A binder at this site faces a chemical compromise: it must cover aromatic and aliphatic side chains without stranding the charged groups that lie among them. The site is a mostly helical surface of a PD-(D/E)XK nuclease family protein from Bacillota, and the design is a 72-residue minibinder. All structures and outcomes here are computed predictions, not measurements.

Target sequence: MDINKMKALPYDELRALYRNFLHSQNISKATINTAYVDTFYLWRKGSKELFWNAVTATDFENEAKNALIKTLSENSTGNVSSLVNGYLSHLRRFRLFLASDGTAEPSVLN

Starting binder: MSEEEEIEEIRRELEEILKEAESASKGEKERLLDEIADMTFDYGAGSPRLRKVFYKAFSKLFDMIEEAERRQ

Predicted starting complex, target first:
Amino acid sequence: MDINKMKALPYDELRALYRNFLHSQNISKATINTAYVDTFYLWRKGSKELFWNAVTATDFENEAKNALIKTLSENSTGNVSSLVNGYLSHLRRFRLFLASDGTAEPSVLN
Amino acid sequence: MSEEEEIEEIRRELEEILKEAESASKGEKERLLDEIADMTFDYGAGSPRLRKVFYKAFSKLFDMIEEAERRQ
């Protein structure tokens, strides 16, 4: 599915596709449920556009991290740095999903 | 307020959501799932115990959604 069709999906449909991908990975059910919740943090606390801009960014590692730091700082009273890497890891896995479904950005595996 | 009292209050709230979900349509179950996700972010940011409580409730509701899909 091309990236523009993926971006057009309703949130619920995108999540269902992503959970199917997670079940195809060799990870525990507990990890699947955690990833399913945390992967969409930027969408839920920010916006659909913020989420998509982060996961499709050419400089993903820096741009997604900066988006996470900003959004966590606006919405959290806790230690932002302890959360950022976990959320970034979830977004990194989402990029594997995009690559596996034939979308743009084969370099997401980096 | 103690962490134990906060956890128990949240457990009761999650039990109410899960009970509401049992008879809800698939679309309403999805909305309730979103509510649990938002609570995870709002209340769980610095409390691993609370995050585990939320993930457990999330897992139960998502199982209901998958079961409903198999029956449809």

Each candidate is made from the template, the best design so far, and compared with it.

## Candidate 1

Binder F58, in helix 3, rests against target Y36 and V37. Is F58→Y a good or bad idea for binding?

A good idea: predicted affinity rises, and this becomes the template. Y58 keeps only the V37 contact, while binder E30 gains a hydrogen bond to target Y36 and binder L33 meets Y36 and V37. The new hydroxyl shows no bond to the target, so the benefit may be indirect.

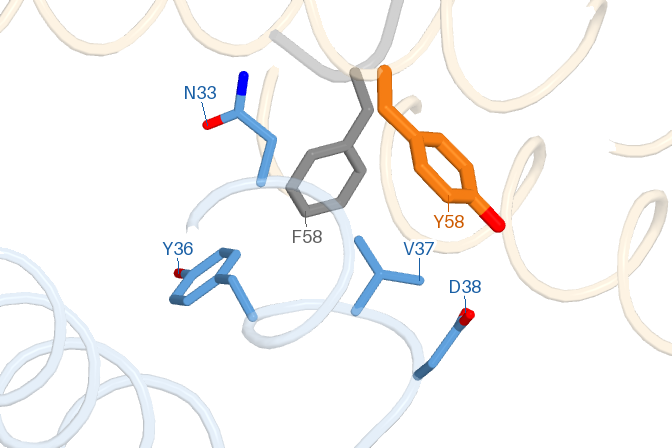
F58→Y, with the old side chain gray, the new one orange, and target N33, Y36, V37 and D38 blue. Dashes in these pictures mark polar contacts in a single prediction; the text counts only contacts that most of the models share.

## Candidate 2

In binder helix 2, A37 grazes target V37, and F41 sits among target D38, Y41, R44, K45 and Y87. After A37→S/F41→S, how well does the design bind?

Less well, the prediction says. S37 meets V37, but S41 retains only target Y41 and a backbone hydrogen bond to target S76. Losing the ring is the likely cost, though the changes are not separated.

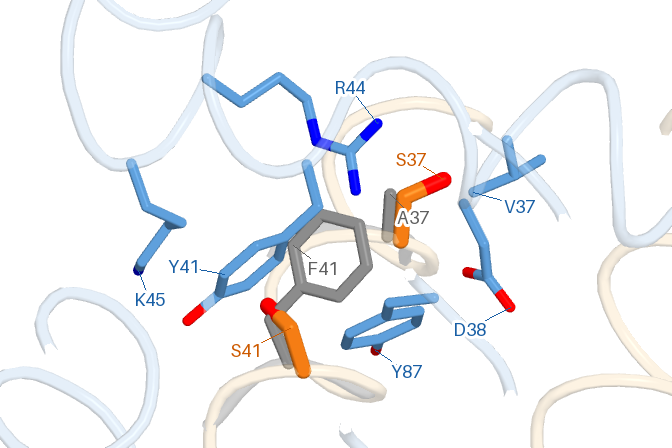
A37→S/F41→S beside target V37, D38, Y41, R44, K45 and Y87.

## Candidate 3

Binder E69, late in helix 3, forms a salt bridge with target R19. Would E69→Y make the design bind any differently?

Yes, it is predicted to bind more weakly. Y69 only brushes target A16, probably a poor exchange for a charge pair.

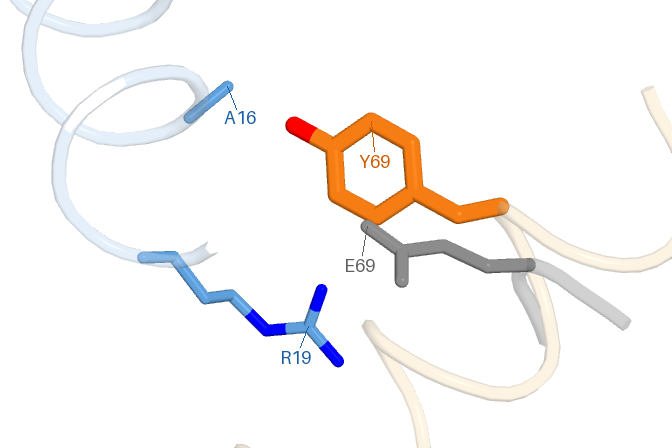
E69→Y with target A16 and R19.

## Candidate 4

Binder F41 lies in the pocket around target Y41, and binder E69 pairs with target R19. Does F41→L/E69→W leave predicted binding better or worse?

Worse, as modelled. The binder shifts, L41 touches only target Y41, and W69 leans on target R19 and Y36 without a salt bridge. Either the lost ring or the lost charge could be responsible.

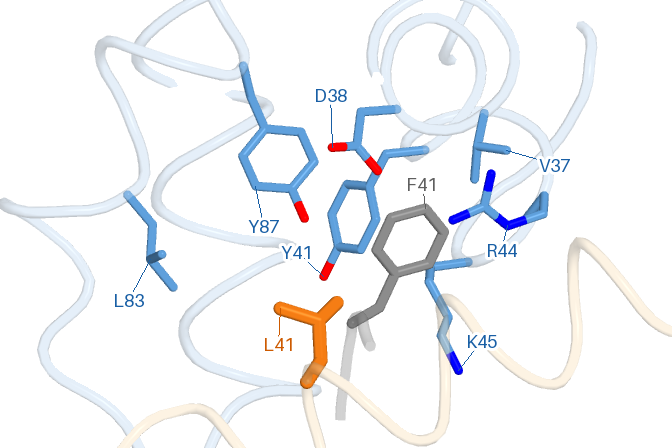
F41→L among target V37, D38, Y41, R44, K45 and Y87.

## Candidate 5

Binder D42, in helix 2, makes a salt bridge to target K45. Does D42→Y improve recognition of the target?

No, predicted recognition worsens. The complex cannot be placed reliably, so blaming the missing salt bridge remains a guess.

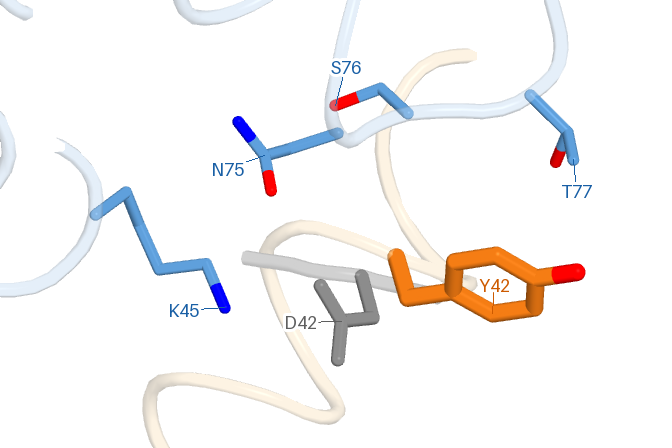
D42→Y near target K45, N75, S76 and T77.

## Candidate 6

Binder D38, in helix 2, pairs with target R44. Is D38→N a good or bad move?

A bad one: computed binding drops. No dependable structure emerges, but asparagine is about the size of aspartate, which suggests that the charge matters.

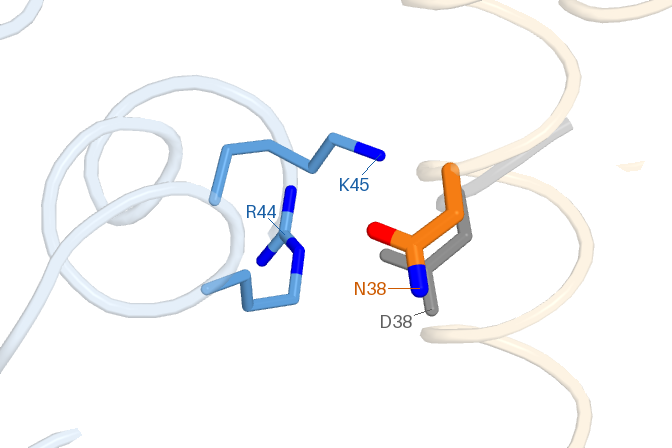
Binder D38→N with target R44 and K45.

## Candidate 7

Binder E30, in helix 2, has a salt bridge to target R15 and a hydrogen bond to target Y36. How well does the design bind after E30→A?

It is expected to bind less well. The alanine finds no lasting partner, and losing both polar links plausibly explains the decline.

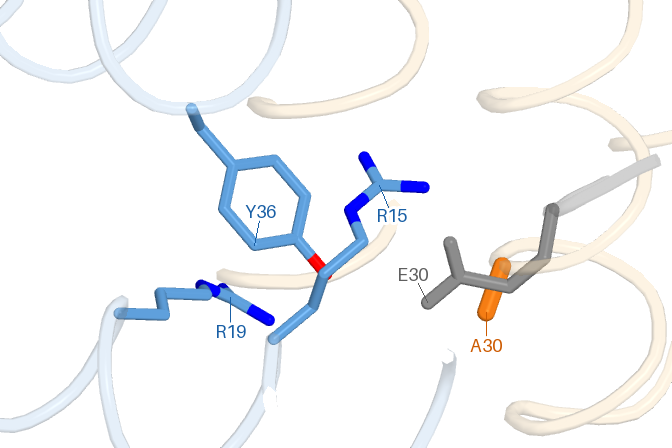
E30→A near target R15, R19 and Y36.

## Candidate 8

Binder A45, in helix 2, touches target loop residue S76, while binder F62, in helix 3, covers target N33, Y36 and V37. Would A45→P/F62→L alter binding?

Yes, predicted binding is far stronger, and both changes enter the template. P45 reaches target L83 as well as S76, and L62 keeps N33 and Y36. Binder Y58 now hydrogen-bonds to target D38, and binder S59 to target N33. Proline may add nonpolar contact while the smaller leucine lets helix 3 settle, but neither can be credited alone.

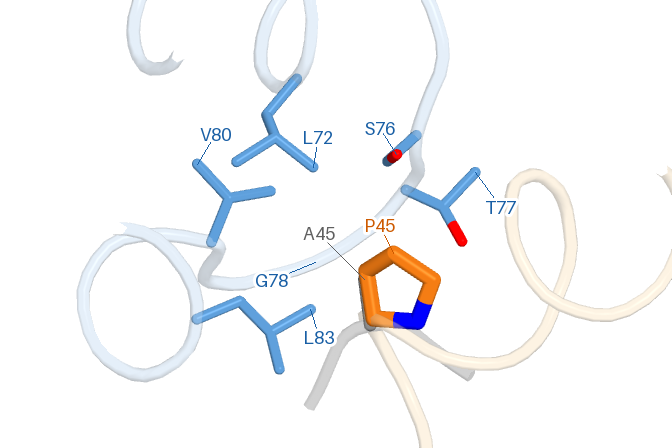
A45→P beside target L72, S76, T77 and L83.

## Candidate 9

Binder I65, in helix 3, only skims target R19. Is predicted binding better or worse with I65→V?

Worse, in the model. V65 skims R19 too, so its own contacts do not explain the result. Farther away, binder L33 loses target Y36 and V37, and binder F41 loses target Y87.

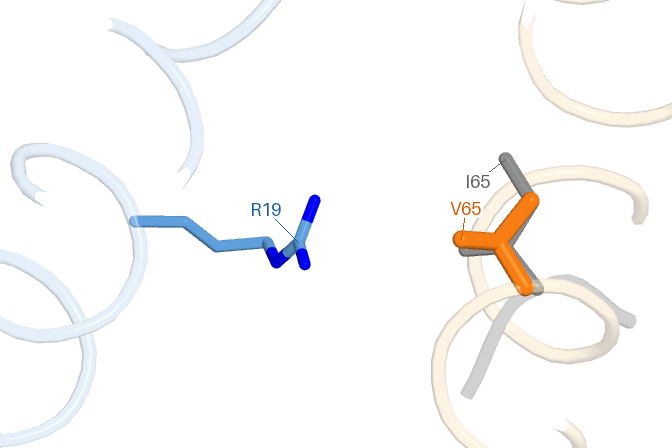
I65→V with target R19.

## Candidate 10

Binder R51, in helix 3, lies against target L83. Does R51→L confer better recognition?

No, modelled recognition is far worse, and the binder's placement is uncertain. Leucine might seem suited to a nonpolar neighbor, but R51 pairs with target D38 in the starting design, so its charge or reach may matter.

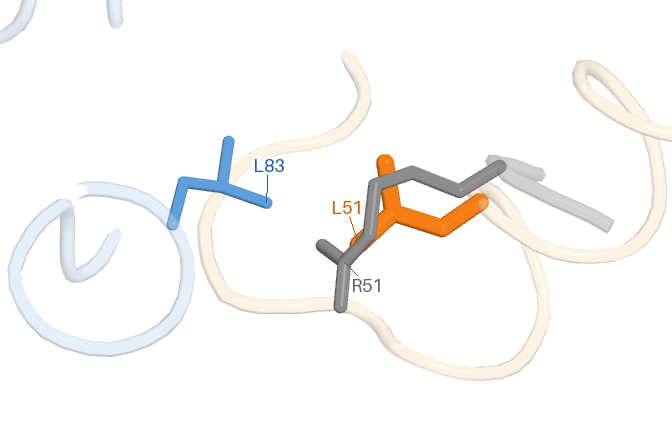
R51→L with target L83.

## Candidate 11

Binder F41 now contacts target V37, D38, Y41, R44, K45 and Y87. Is F41→I a good or bad idea?

A bad idea: predicted affinity falls sharply. I41 lacks the contacts with target D38 and Y87, and the binder shifts. New polar links elsewhere do not compensate. A branched side chain apparently cannot replace the broad, flat ring.

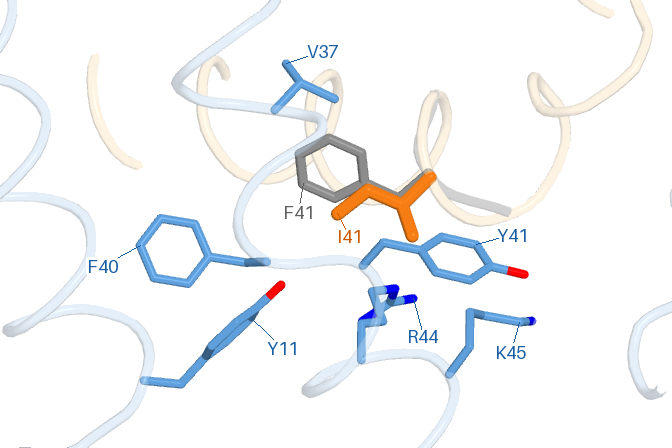
F41→I, with the old binder laid onto the new pose, near target V37, F40, Y41, R44 and K45.

## Candidate 12

Binder S23, in helix 1, has no regular target partner. Binder E30 engages target R15 and Y36, and binder Y58 touches target T34 and V37 and hydrogen-bonds to target D38. How well does S23→K/E30→K/Y58→F bind?

Far less well, as computed. Neither lysine holds a target contact, and F58 meets Y36 and V37 without a hydrogen bond. Reversing a charge near R15 and removing the hydroxyl could both contribute.

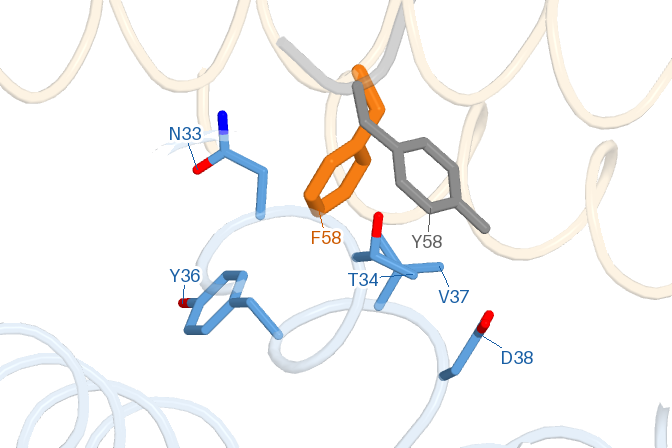
Y58→F beside target N33, T34, Y36, V37 and D38.

## Candidate 13

Binder A37 lightly touches target V37 and R44, while binder E66 and E69 pair with target K29 and R19, respectively. Would A37→V/E66→I/E69→R bind any differently from the template?

Yes, far more weakly by prediction, with no trustworthy arrangement to inspect. Removing both acids and placing arginine near R19 is a plausible cause, though none of the changes is isolated.

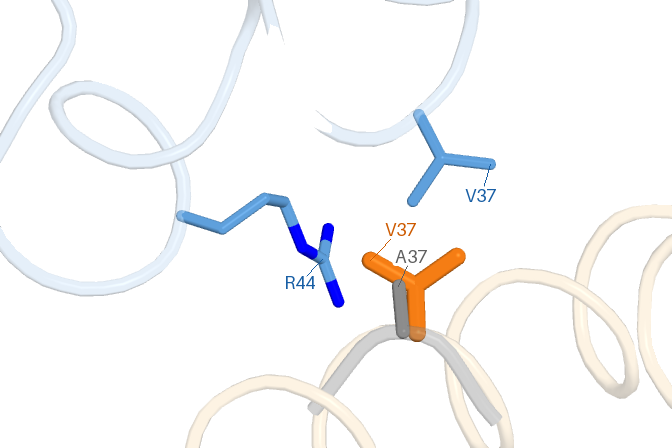
Binder A37→V with target V37 and R44.

## Candidate 14

The ring of binder F41 spans the pocket lined by target V37, D38, Y41, R44, K45 and Y87. Does F41→M leave predicted binding better or worse?

Much worse, in the model. M41 retains only target Y41, and the nearby salt bridge from binder D42 to target K45 disappears. A flexible hydrophobic chain seems to be another poor substitute for the ring.

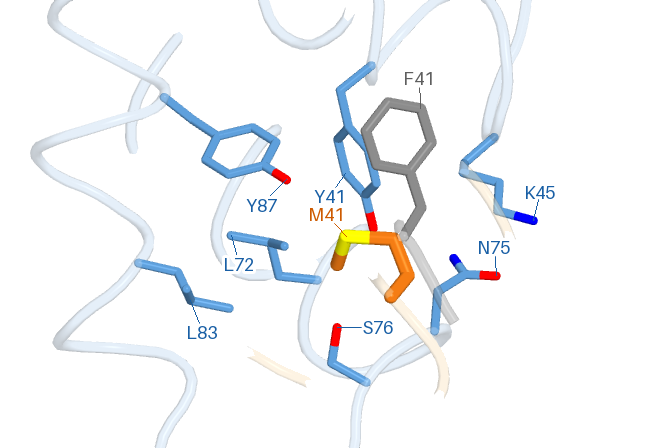
F41→M near target Y41, K45, L72, L83 and Y87.

## Candidate 15

Binder D34, in helix 2, bridges target R15 and R44 while lying near the acidic target D12. Binder Y58 hydrogen-bonds to target D38. Does D34→E/Y58→F improve recognition?

No, predicted recognition worsens greatly. E34 keeps R44 and touches target Y11 but loses R15, while F58 retains only target V37. The longer acid may fit poorly between the arginines, although the missing hydroxyl could matter as much.

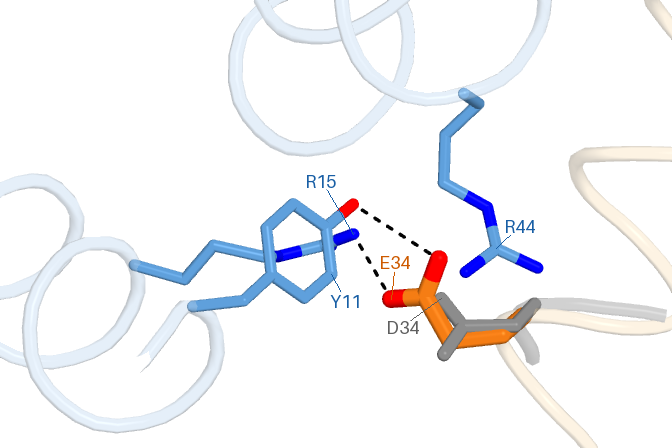
D34→E with target Y11, R15 and R44.

## Candidate 16

Along binder helix 3, Y55 touches target T34 and hydrogen-bonds to target D38, S59 bonds to target N33, and L62 meets target N33 and Y36. Is Y55→I/S59→H/L62→V a good or bad idea?

A bad one: computed binding drops steeply. H59 keeps the N33 bond and adds target A30, and V62 adds target R19, but I55 scarcely reaches T34. Neither binder position 55 nor 58 now hydrogen-bonds to target D38, which may outweigh the gains.

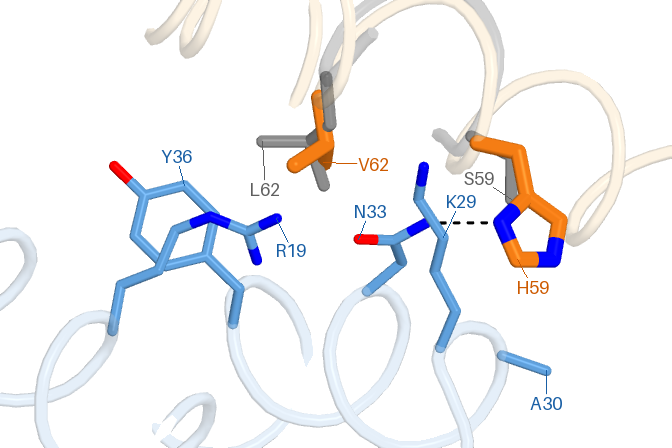
S59→H/L62→V near target R19, K29, A30, N33 and Y36.

## Candidate 17

Binder A37 makes glancing contact with target V37 and R44, as binder G46 does with target T77 and binder I65 with target R19. After A37→I/G46→N/I65→L, how well does the design bind?

Better, the prediction says, and these changes are kept. I37 rests on target V37, and N46, at the end of helix 2, hydrogen-bonds to target S76 and the T77 backbone. L65 has no persistent target contact. The added packing and loop bonds probably help, but their shares are unknown.

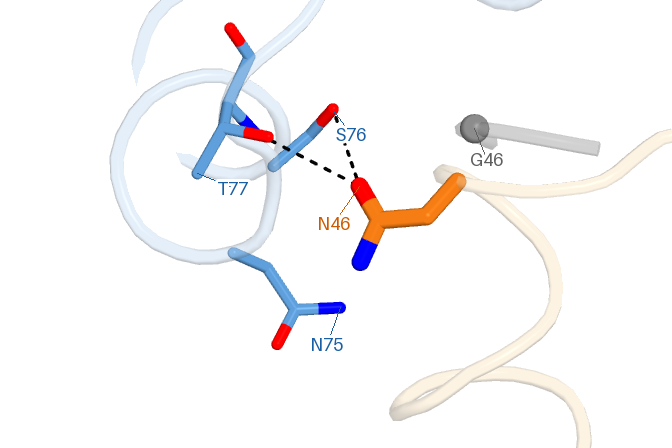
G46→N beside target N75, S76 and T77.

## What the target favors

Candidate 17 is the best overall, with a confidently modelled interface and far better predicted binding than the start. It carries A37→I/A45→P/G46→N/F58→Y/F62→L/I65→L.

Final binder: MSEEEEIEEIRRELEEILKEAESASKGEKERLLDEIIDMTFDYGPNSPRLRKVFYKAYSKLLDMLEEAERRQ

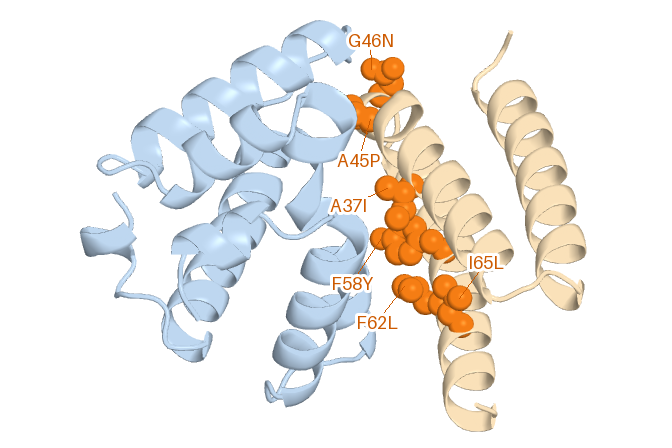
The final complex, with the target pale blue, the binder pale orange, and side chains that differ from the start as orange spheres.

The predictions favor phenylalanine at binder position 41, in the pocket around target Y41. Isoleucine and methionine each cost a great deal there. Around this ring the predictions favor acids, with binder D34, D38 and D42 facing target R15, R44 and K45. Binder E30 and E69 are also worth keeping, although their salt bridges do not appear in the final model.

On binder helix 3, the predictions prefer arginine to leucine at 51 and tyrosine to phenylalanine at 58. Other preferences rest only on combined changes: binder Y55, S59 and L62 line the target helix bearing N33, binder I37 covers target V37, and binder P45 and N46 offer a nonpolar ring and a polar amide near the target's S76 loop.

What the predictions disfavor is removing the ring at binder position 41, neutralizing or reversing acids that face the target's basic residues, and trading charged side chains at the interface for nonpolar ones.